# Notebook: a two-helix minibinder against ribosomal protein uL18

The target is bacterial large ribosomal subunit protein uL18.

Target sequence: MALNKQQRDNKRKSRNRYSLKKHNSSKPRLSVYRSNQHIYAQIIDDINGKTLCAASTMDKEFKKKQSFGGNITAAQEIGSIIAKIASDSGVIDVVFDRGAYLYHGRVKALAEAARGNGLKF

Starting minibinder, 73 residues: HEEEEEEKEYRRIKVYLKTFLNILELLLKDFLEKIRKSGGSGEATKKALKNFRQDFPEIHEQFLSTMLYDLYQ

In silico complex, binder last:
């Protein structure tokens, strides 16, 4: 049975309100996009309009090691990779930007792996 | 000053657009590479298209939602 309209609307509104506070900081932001088969992460310098670091399950290096980019394990790997690239570039202190996603599943797994590998947020 | 605020808004829009285009470029490269490696077989093309049709709408939706939410709060 699908959720009724009221329940779906309430969940969307709660998710959106949670994400609003992420844009009050001048720190670089760790931004996540996900799809059925892939996850993409980048660290963005909003002041200069530039991507400082990026990693995705579409990268050739990722594909050499793993065949599927749509699960928790792939998200953990991308989180670890983006954190290591950031460390090499001197980026440590960021804001996590989940956008319109809920903080669970692959989004949570990526964030926790990134935090576990040195990103601070 | 209104000009400074408009310029900041434009830079944010450019970041969102650049992000979307970078992701789209990666998706398209992956799609075309799968077709090219198969020699253009009909079955490989159908599968690659099915995968792209599943991935693209989610990326497109995230781009729109994030941009509109950020700009209009």
């Amino acid at each position: 049975m699908a959720l009724n309209k009221q329940q779906r609307d309430n969940k969307r509104k709660s998710r959106n309100r949670y994400s609003l506070k992420k844009h009050n900081s001048s720190k670089p932001r760790l931004s996540v996009y996900r799809s059925n088969q892939h996850i993409y992460a980048q660290i963005i310098d909003d002041i200069n309009g530039k991507t400082l670091c990026a990693a995705s399950t579409m990268d050739k290096e990722f594909k050499k090691k793993q065949s599927f980019g749509g699960n928790i394990t792939a998200a953990q790997e991308i989180g670890s990779i983006i954190a290591k690239i950031a460390s090499d570039s001197g980026v440590i202190d960021v804001v996590f930007d989940r956008g319109a996603y809920l903080y669970h599943g692959r989004v949570k797994a990526l964030a926790e792996a990134a935090r576990g590998n040195g990103l601070k947020f | 000053h209104e000009e400074e605020e408009e310029e900041k808004e434009y830079r944010r829009i450019k970041v969102y657009l650049k992000t979307f285009l970078n992701i789209l470029e990666l998706l398209l490269k992956d799609f075309l590479e799968k077709i090219r490696k198969s020699g253009g077989s009909g079955e490989a093309t159908k599968k690659a298209l099915k995968n792209f049709r599943q991935d693209f709408p989610e990326i497109h939706e995230q781009f729109l939602s994030t941009m509109l939410y950020d700009l209009y709060q």

Every structure and every outcome below was computed, not measured: none of these binders has been made or tested, and all effects on binding are predictions.

## Helix 1 across the strands

Round 1 is Asp30Tyr, late in the binder's helix 1. If the binder undergoes this change, its complex with the target is predicted to form far less readily, so the starting design remains the working design. Asp30 forms a salt bridge with the target's Lys63, which sits in a helix. With Tyr30, the model cannot settle on a reliable placement of the binder. A likely reason is that tyrosine has no negative charge to pair with the lysine.

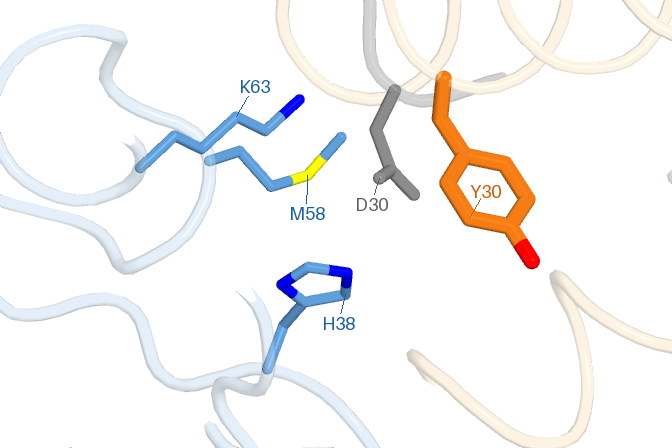
Asp30Tyr close-up, with the old side chain in gray, the new one in orange, and the target's His38, Met58 and Lys63 in blue. Dashes in these pictures mark polar contacts in a single prediction; the text goes by what most predictions agree on, which may be fewer bonds.

Round 2 is Leu26Met, one helical turn before Asp30. The complex between the target and this variant is predicted to bind about as tightly as the working design, which stays unchanged. Both side chains pack against the target's Tyr40, on a strand, and Met58, in a loop. Leucine and methionine are both greasy and similar in size, which probably explains the small effect. Elsewhere, the binder's Thr19 loses its hydrogen bond to the target's Gln42, while Gln62 gains one to the backbone of Val32.

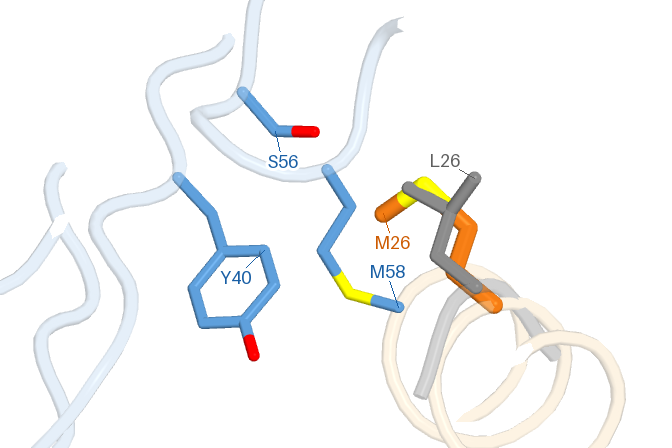
Leu26Met close-up, drawn with the target's Tyr40, Ser56 and Met58.

Round 3 is Tyr16Val, in the first half of helix 1. The variant is built from the working design and, toward the target, is predicted to be the stronger binder. It becomes the new working design. Tyr16 only grazes the target's Arg29, and Val16 only grazes Tyr33, so a light touch on one strand residue gives way to a light touch on another. These contacts are too slight to account for the gain, and the reason stays open.

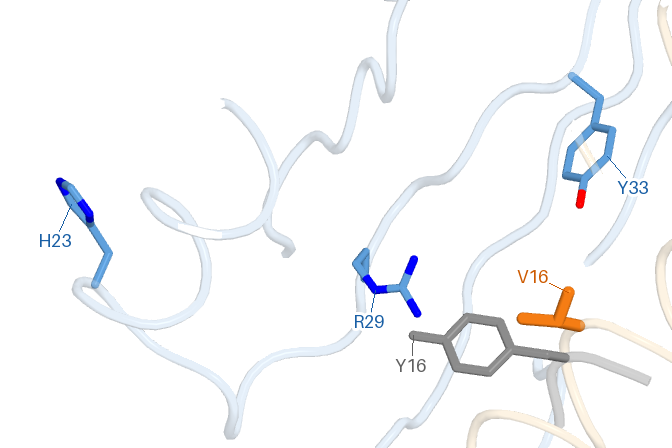
Tyr16Val close-up, drawn with the target's His23, Arg29 and Tyr33.

## Helix 2 beside Tyr33

Round 4 is Thr66Asn, toward the end of the binder's helix 2. In terms of binding the target, this change presumably makes the binder superior to the working design, and it is carried forward. Thr66 makes only glancing contact with the target's Lys13, Arg17 and Tyr33, whereas Asn66 hydrogen-bonds to Tyr33. That new polar contact may well contribute. Other contacts move too: the binder's Arg12 gains a salt bridge with the target's Asp46 but comes close to Arg29, which has the same charge, and Tyr69 no longer packs against Ser14.

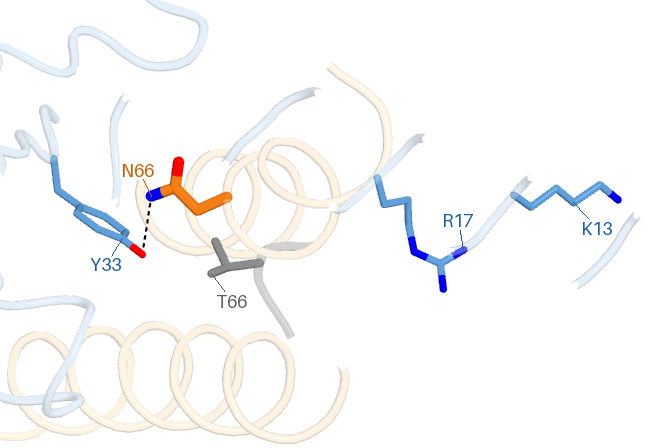
Thr66Asn close-up, drawn with the target's Lys13, Arg17 and Tyr33.

## Helix 1 from end to end

Round 5 is Leu27Lys, in the second half of helix 1. Model output for this change: severely impaired binding to the target. The working design stands. Leu27 packs against the target's Met58, and once lysine replaces it, no dependable pose emerges. A charged side chain is probably a poor partner for a greasy methionine.

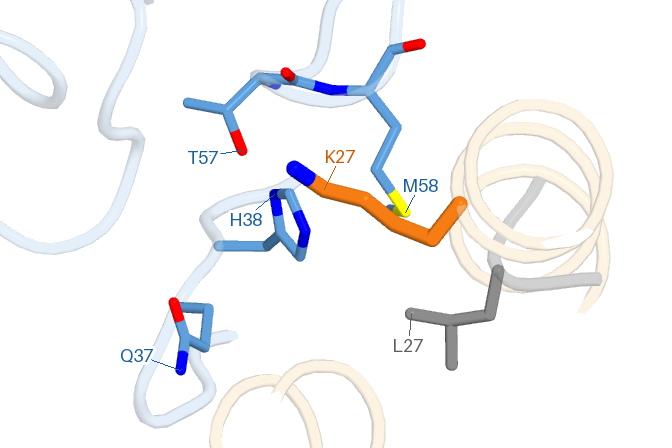
Leu27Lys close-up, with the variant laid onto the earlier design's pose and the target's Gln37, His38, Thr57 and Met58 drawn.

Round 6 is Asp30Arg, which reverses the charge at position 30. If the binder undergoes this change, its complex with the target is expected to form far less readily, and the change is dropped. The salt bridge from Asp30 to the target's Lys63 cannot survive the swap, and the model again finds no trustworthy placement. Arginine and lysine are both positive, so repulsion likely replaces attraction here.

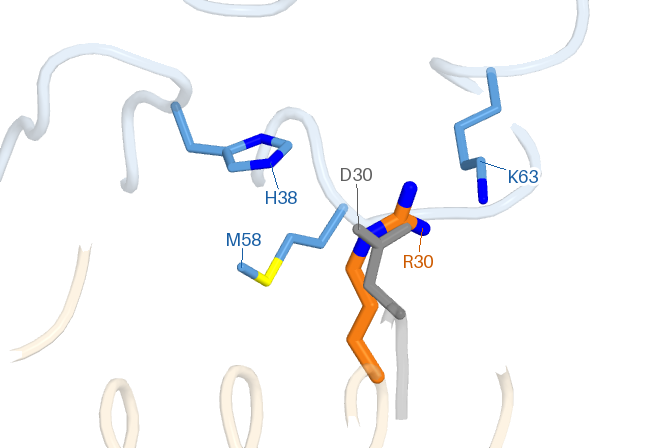
Asp30Arg close-up, drawn with the target's His38, Met58 and Lys63.

Round 7 is Lys8Ile, near the start of helix 1. The complex between the target and this variant is predicted to bind about as tightly as the working design, which is kept. Neither Lys8 nor Ile8 holds a steady contact with the target, which fits the small effect. The binder does shift in its modelled pose: Asp55 gains a hydrogen bond to the target's Gln37, and Arg12 loses its salt bridge with Asp46.

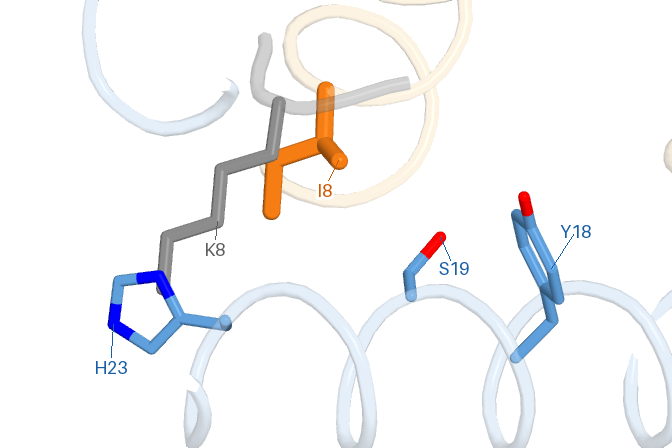
Lys8Ile close-up, drawn with the target's Tyr18, Ser19 and His23.

Round 8 is Ile23Asn, in the middle of helix 1. The variant is built from the working design and, toward the target, is predicted to be by far the weaker binder. It is set aside. Ile23 packs against two strand residues of the target, Tyr33 and Tyr40. With Asn23, the pose can no longer be modelled with confidence. A polar amide probably fits poorly where a greasy side chain had rested on two aromatic rings.

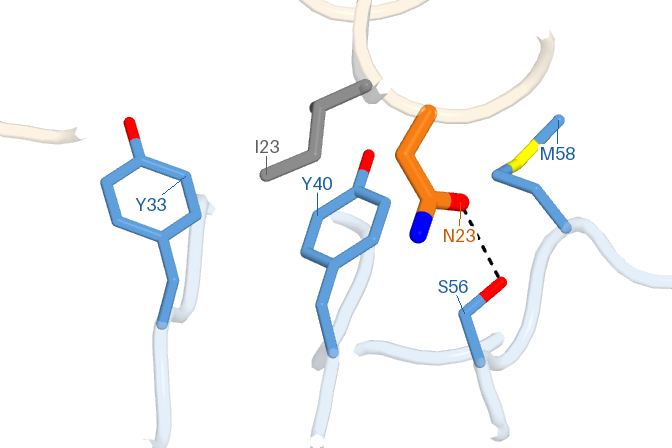
Ile23Asn close-up, drawn with the target's Tyr33, Tyr40, Ser56 and Met58.

## The end of helix 2, and helix 1 again

Round 9 is Tyr69Arg, near the end of helix 2. In terms of binding the target, it presumably makes the binder superior to the working design, and it is adopted. Tyr69 has no steady contact in the working design. Arg69 packs against the target's Tyr18 and forms a salt bridge with Asp97, both loop residues. The pairing of opposite charges is a plausible source of the gain, even though Arg69 also lies near the like-charged Arg29. Meanwhile the binder's Arg12 gives up its salt bridge with Asp46 and moves away from Arg29.

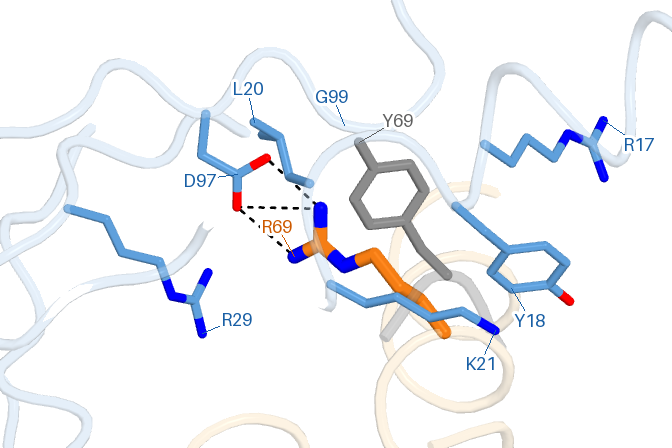
Tyr69Arg close-up, drawn with the target's Arg17, Tyr18, Leu20, Lys21, Arg29, Asp97 and Gly99.

Round 10 is Lys8Leu, back near the start of helix 1. Model output for this change: essentially unaltered binding to the target. The working design stays as it is. Lysine and leucine alike lack a steady contact at this position, so there is little for the swap to disturb.

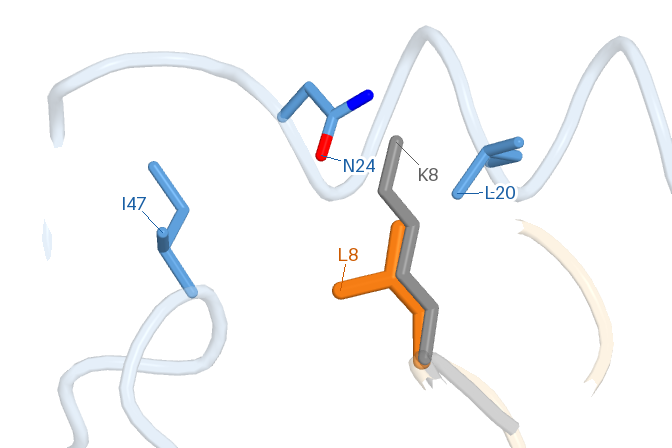
Lys8Leu close-up, with the old binder laid onto the new pose and the target's Leu20, Asn24 and Ile47 drawn.

Round 11 is Asp30Tyr once more, now in a binder that also carries Val16, Asn66 and Arg69. If this binder undergoes the change, its complex with the target is predicted to form far less readily, and Asp30 is retained. As before, the salt bridge to the target's Lys63 is given up and no reliable pose results. The three accepted changes evidently do not make up for the missing negative charge, if that is indeed the cause.

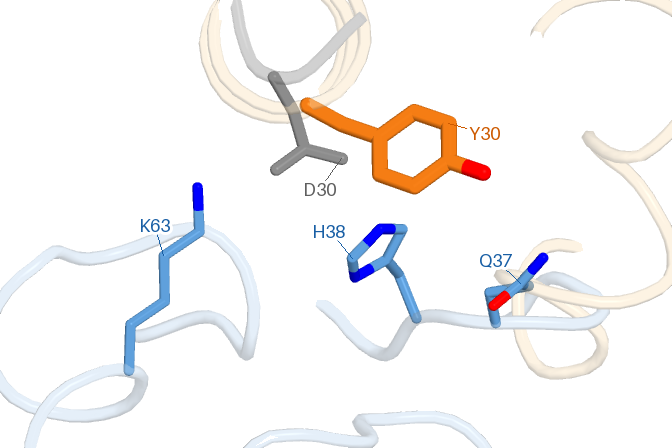
Asp30Tyr close-up in the later background, with the variant laid onto the earlier design's pose and the target's Gln37, His38 and Lys63 drawn.

Round 12 is Leu26Trp, in the second half of helix 1. The complex between the target and this variant is predicted to bind far less tightly than the working design, so leucine stays. Trp26 keeps the packing against the target's Tyr40 and Met58 and adds Ser56, so the contact list alone does not explain the loss. Tryptophan's bulk is the likeliest problem, since methionine, closer to leucine in size, was tolerated here.

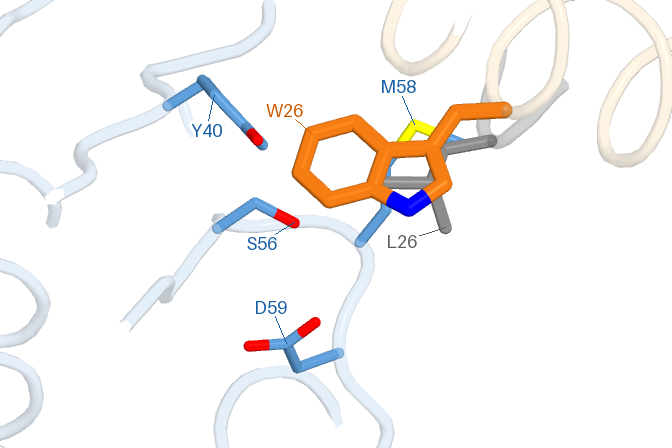
Leu26Trp close-up, drawn with the target's Tyr40, Ser56, Met58 and Asp59.

## The middle of helix 2

Round 13 is Gln62Leu, on helix 2. The variant is built from the working design and, toward the target, is predicted to be much the weaker binder. It is not kept. Gln62 packs against the target's Tyr33 and Tyr101, and its side chain hydrogen-bonds to the backbone of Val32. Leu62 retains the packing but cannot make the hydrogen bond, a loss that may be part of the cost.

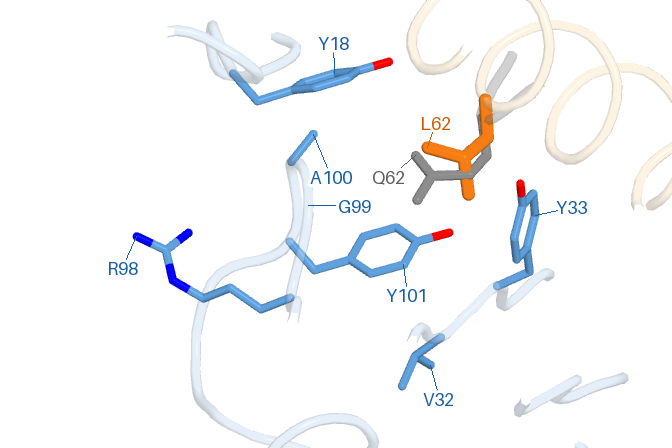
Gln62Leu close-up, drawn with the target's Tyr18, Val32, Tyr33, Arg98, Gly99, Ala100 and Tyr101.

Round 14 is Ile59Tyr, also on helix 2. In terms of binding the target, it presumably makes the binder far inferior to the working design, which is retained. Ile59 packs against the target's Tyr33 and Ser35. Tyr59 keeps both, reaches Arg34 and adds a hydrogen bond to Ser35, yet nearby hydrogen bonds to Asn36 from the binder's Gln54 and Asp55 disappear. The larger side chain may be crowding this stretch of the interface.

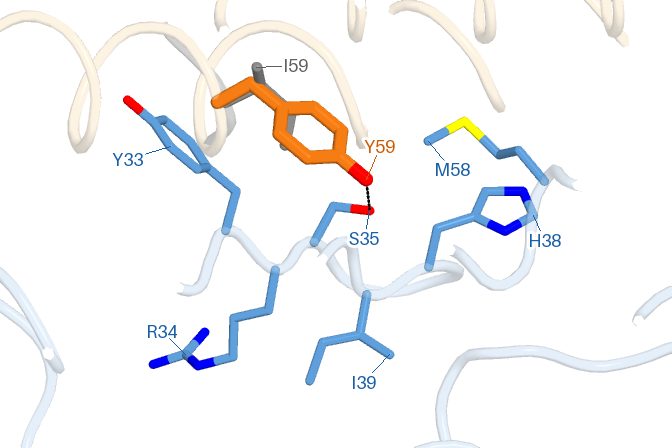
Ile59Tyr close-up, drawn with the target's Tyr33, Arg34, Ser35, His38, Ile39 and Met58.

## Arg11 and the loop at Ile47

Round 15 is Arg11Leu, early in helix 1. Model output for this change: binding to the target much as before. The working design is unchanged. The side chain of Arg11 hydrogen-bonds to the backbone of the target's Ile47, in a loop. Leu11 merely brushes Ile47, Asn48 and Gly49. That hydrogen bond therefore seems to contribute little overall.

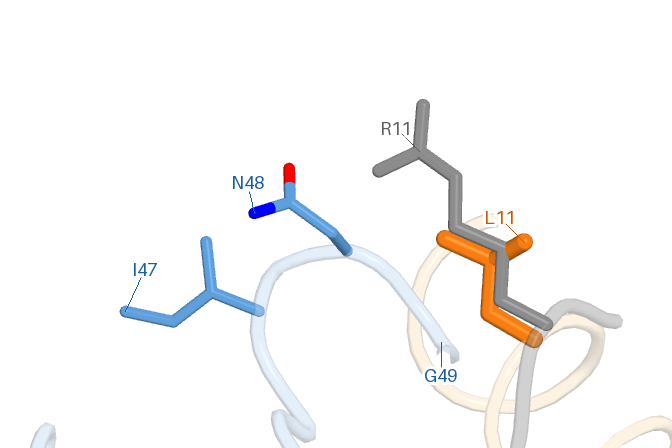
Arg11Leu close-up, drawn with the target's Ile47, Asn48 and Gly49.

Round 16 is Arg11Val, at the same position. If the binder undergoes this change, its complex with the target is predicted to form about as readily, and Arg11 stays. The hydrogen bond to the backbone of Ile47 goes again, leaving faint contact with Asp46, Ile47, Asn48 and Gly49. Two quite different greasy shapes thus give the same modelled picture as arginine.

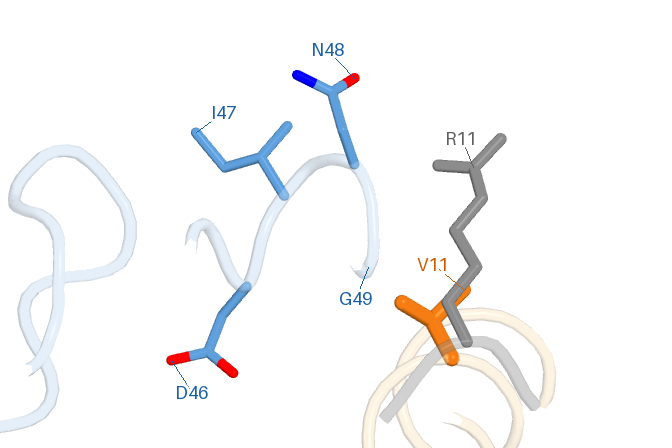
Arg11Val close-up, drawn with the target's Asp46, Ile47, Asn48 and Gly49.

## Helix 2 along Tyr33 and Asn36

Round 17 is Gln62Phe. The complex between the target and this variant is predicted to bind less tightly than the working design, and glutamine is kept. Phe62 still packs against the target's Tyr33 but loses Tyr101 and the hydrogen bond to the backbone of Val32. The pose also shifts, and Thr19 and Asp55 lose packing contacts. An aromatic ring cannot replace glutamine's hydrogen bonding, though the shift makes the cause hard to isolate.

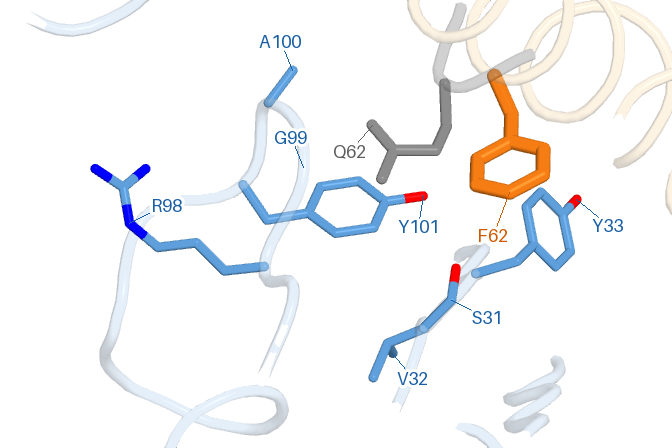
Gln62Phe close-up, drawn with the target's Ser31, Val32, Tyr33, Arg98, Gly99, Ala100 and Tyr101.

Round 18 is Glu58Gln, one turn earlier on helix 2. The variant is built from the working design and, toward the target, is predicted to be the stronger binder. It becomes the working design. Glu58 packs against the target's Ser35 and hydrogen-bonds to the backbone of Asn36. Gln58 keeps both and adds a hydrogen bond to the Asn36 side chain. A neutral amide probably suits this polar spot, though hydrogen bonds from the binder's Asn51, Gln54 and Gln62 drop out.

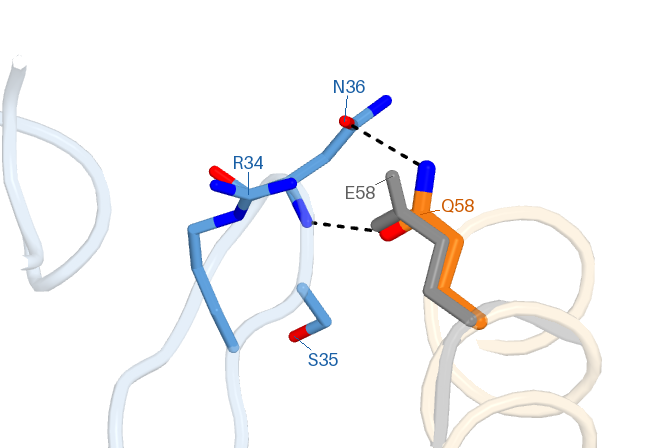
Glu58Gln close-up, drawn with the target's Arg34, Ser35 and Asn36.

The best design overall is this last one, which carries Tyr16Val, Thr66Asn, Tyr69Arg and Glu58Gln. It is predicted to bind far better than the starting design.

Final binder sequence: HEEEEEEKEYRRIKVVLKTFLNILELLLKDFLEKIRKSGGSGEATKKALKNFRQDFPQIHEQFLSNMLRDLYQ

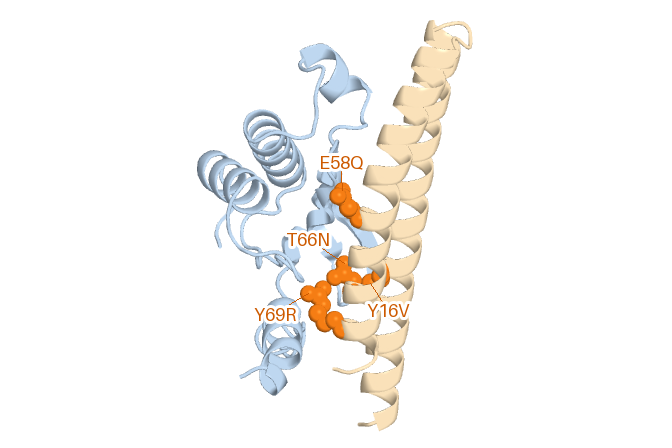
The whole final complex, with the target in pale blue, the binder in pale orange, and the side chains that differ from the start as orange spheres.

## What this target wants from a binder

The predictions favor a greasy stripe on helix 1, facing the target's Tyr33, Tyr40 and Met58. Position 23 calls for a greasy side chain rather than a polar amide, and position 27 for a greasy one rather than a positive charge. Position 26 accepts leucine or methionine but not tryptophan. At position 30, keep the negative charge opposite Lys63: tyrosine and arginine both fare far worse.

On helix 2, the predictions favor isoleucine over the larger tyrosine at position 59, and glutamine over leucine or phenylalanine at position 62. The hydrogen bond from Gln62 to Val32 cannot be the whole story, because it is absent from the final design. Amide side chains do well at 58 and 66, near Asn36 and Tyr33, and arginine does well at 69, within reach of Asp97.

Positions 8 and 11 look forgiving, since greasy replacements there change little. Valine is favored over tyrosine at 16, for reasons the contacts do not reveal. The broader caution is that extra contacts do not guarantee a better prediction: Trp26 and Tyr59 both touch more of the target, and both fare far worse.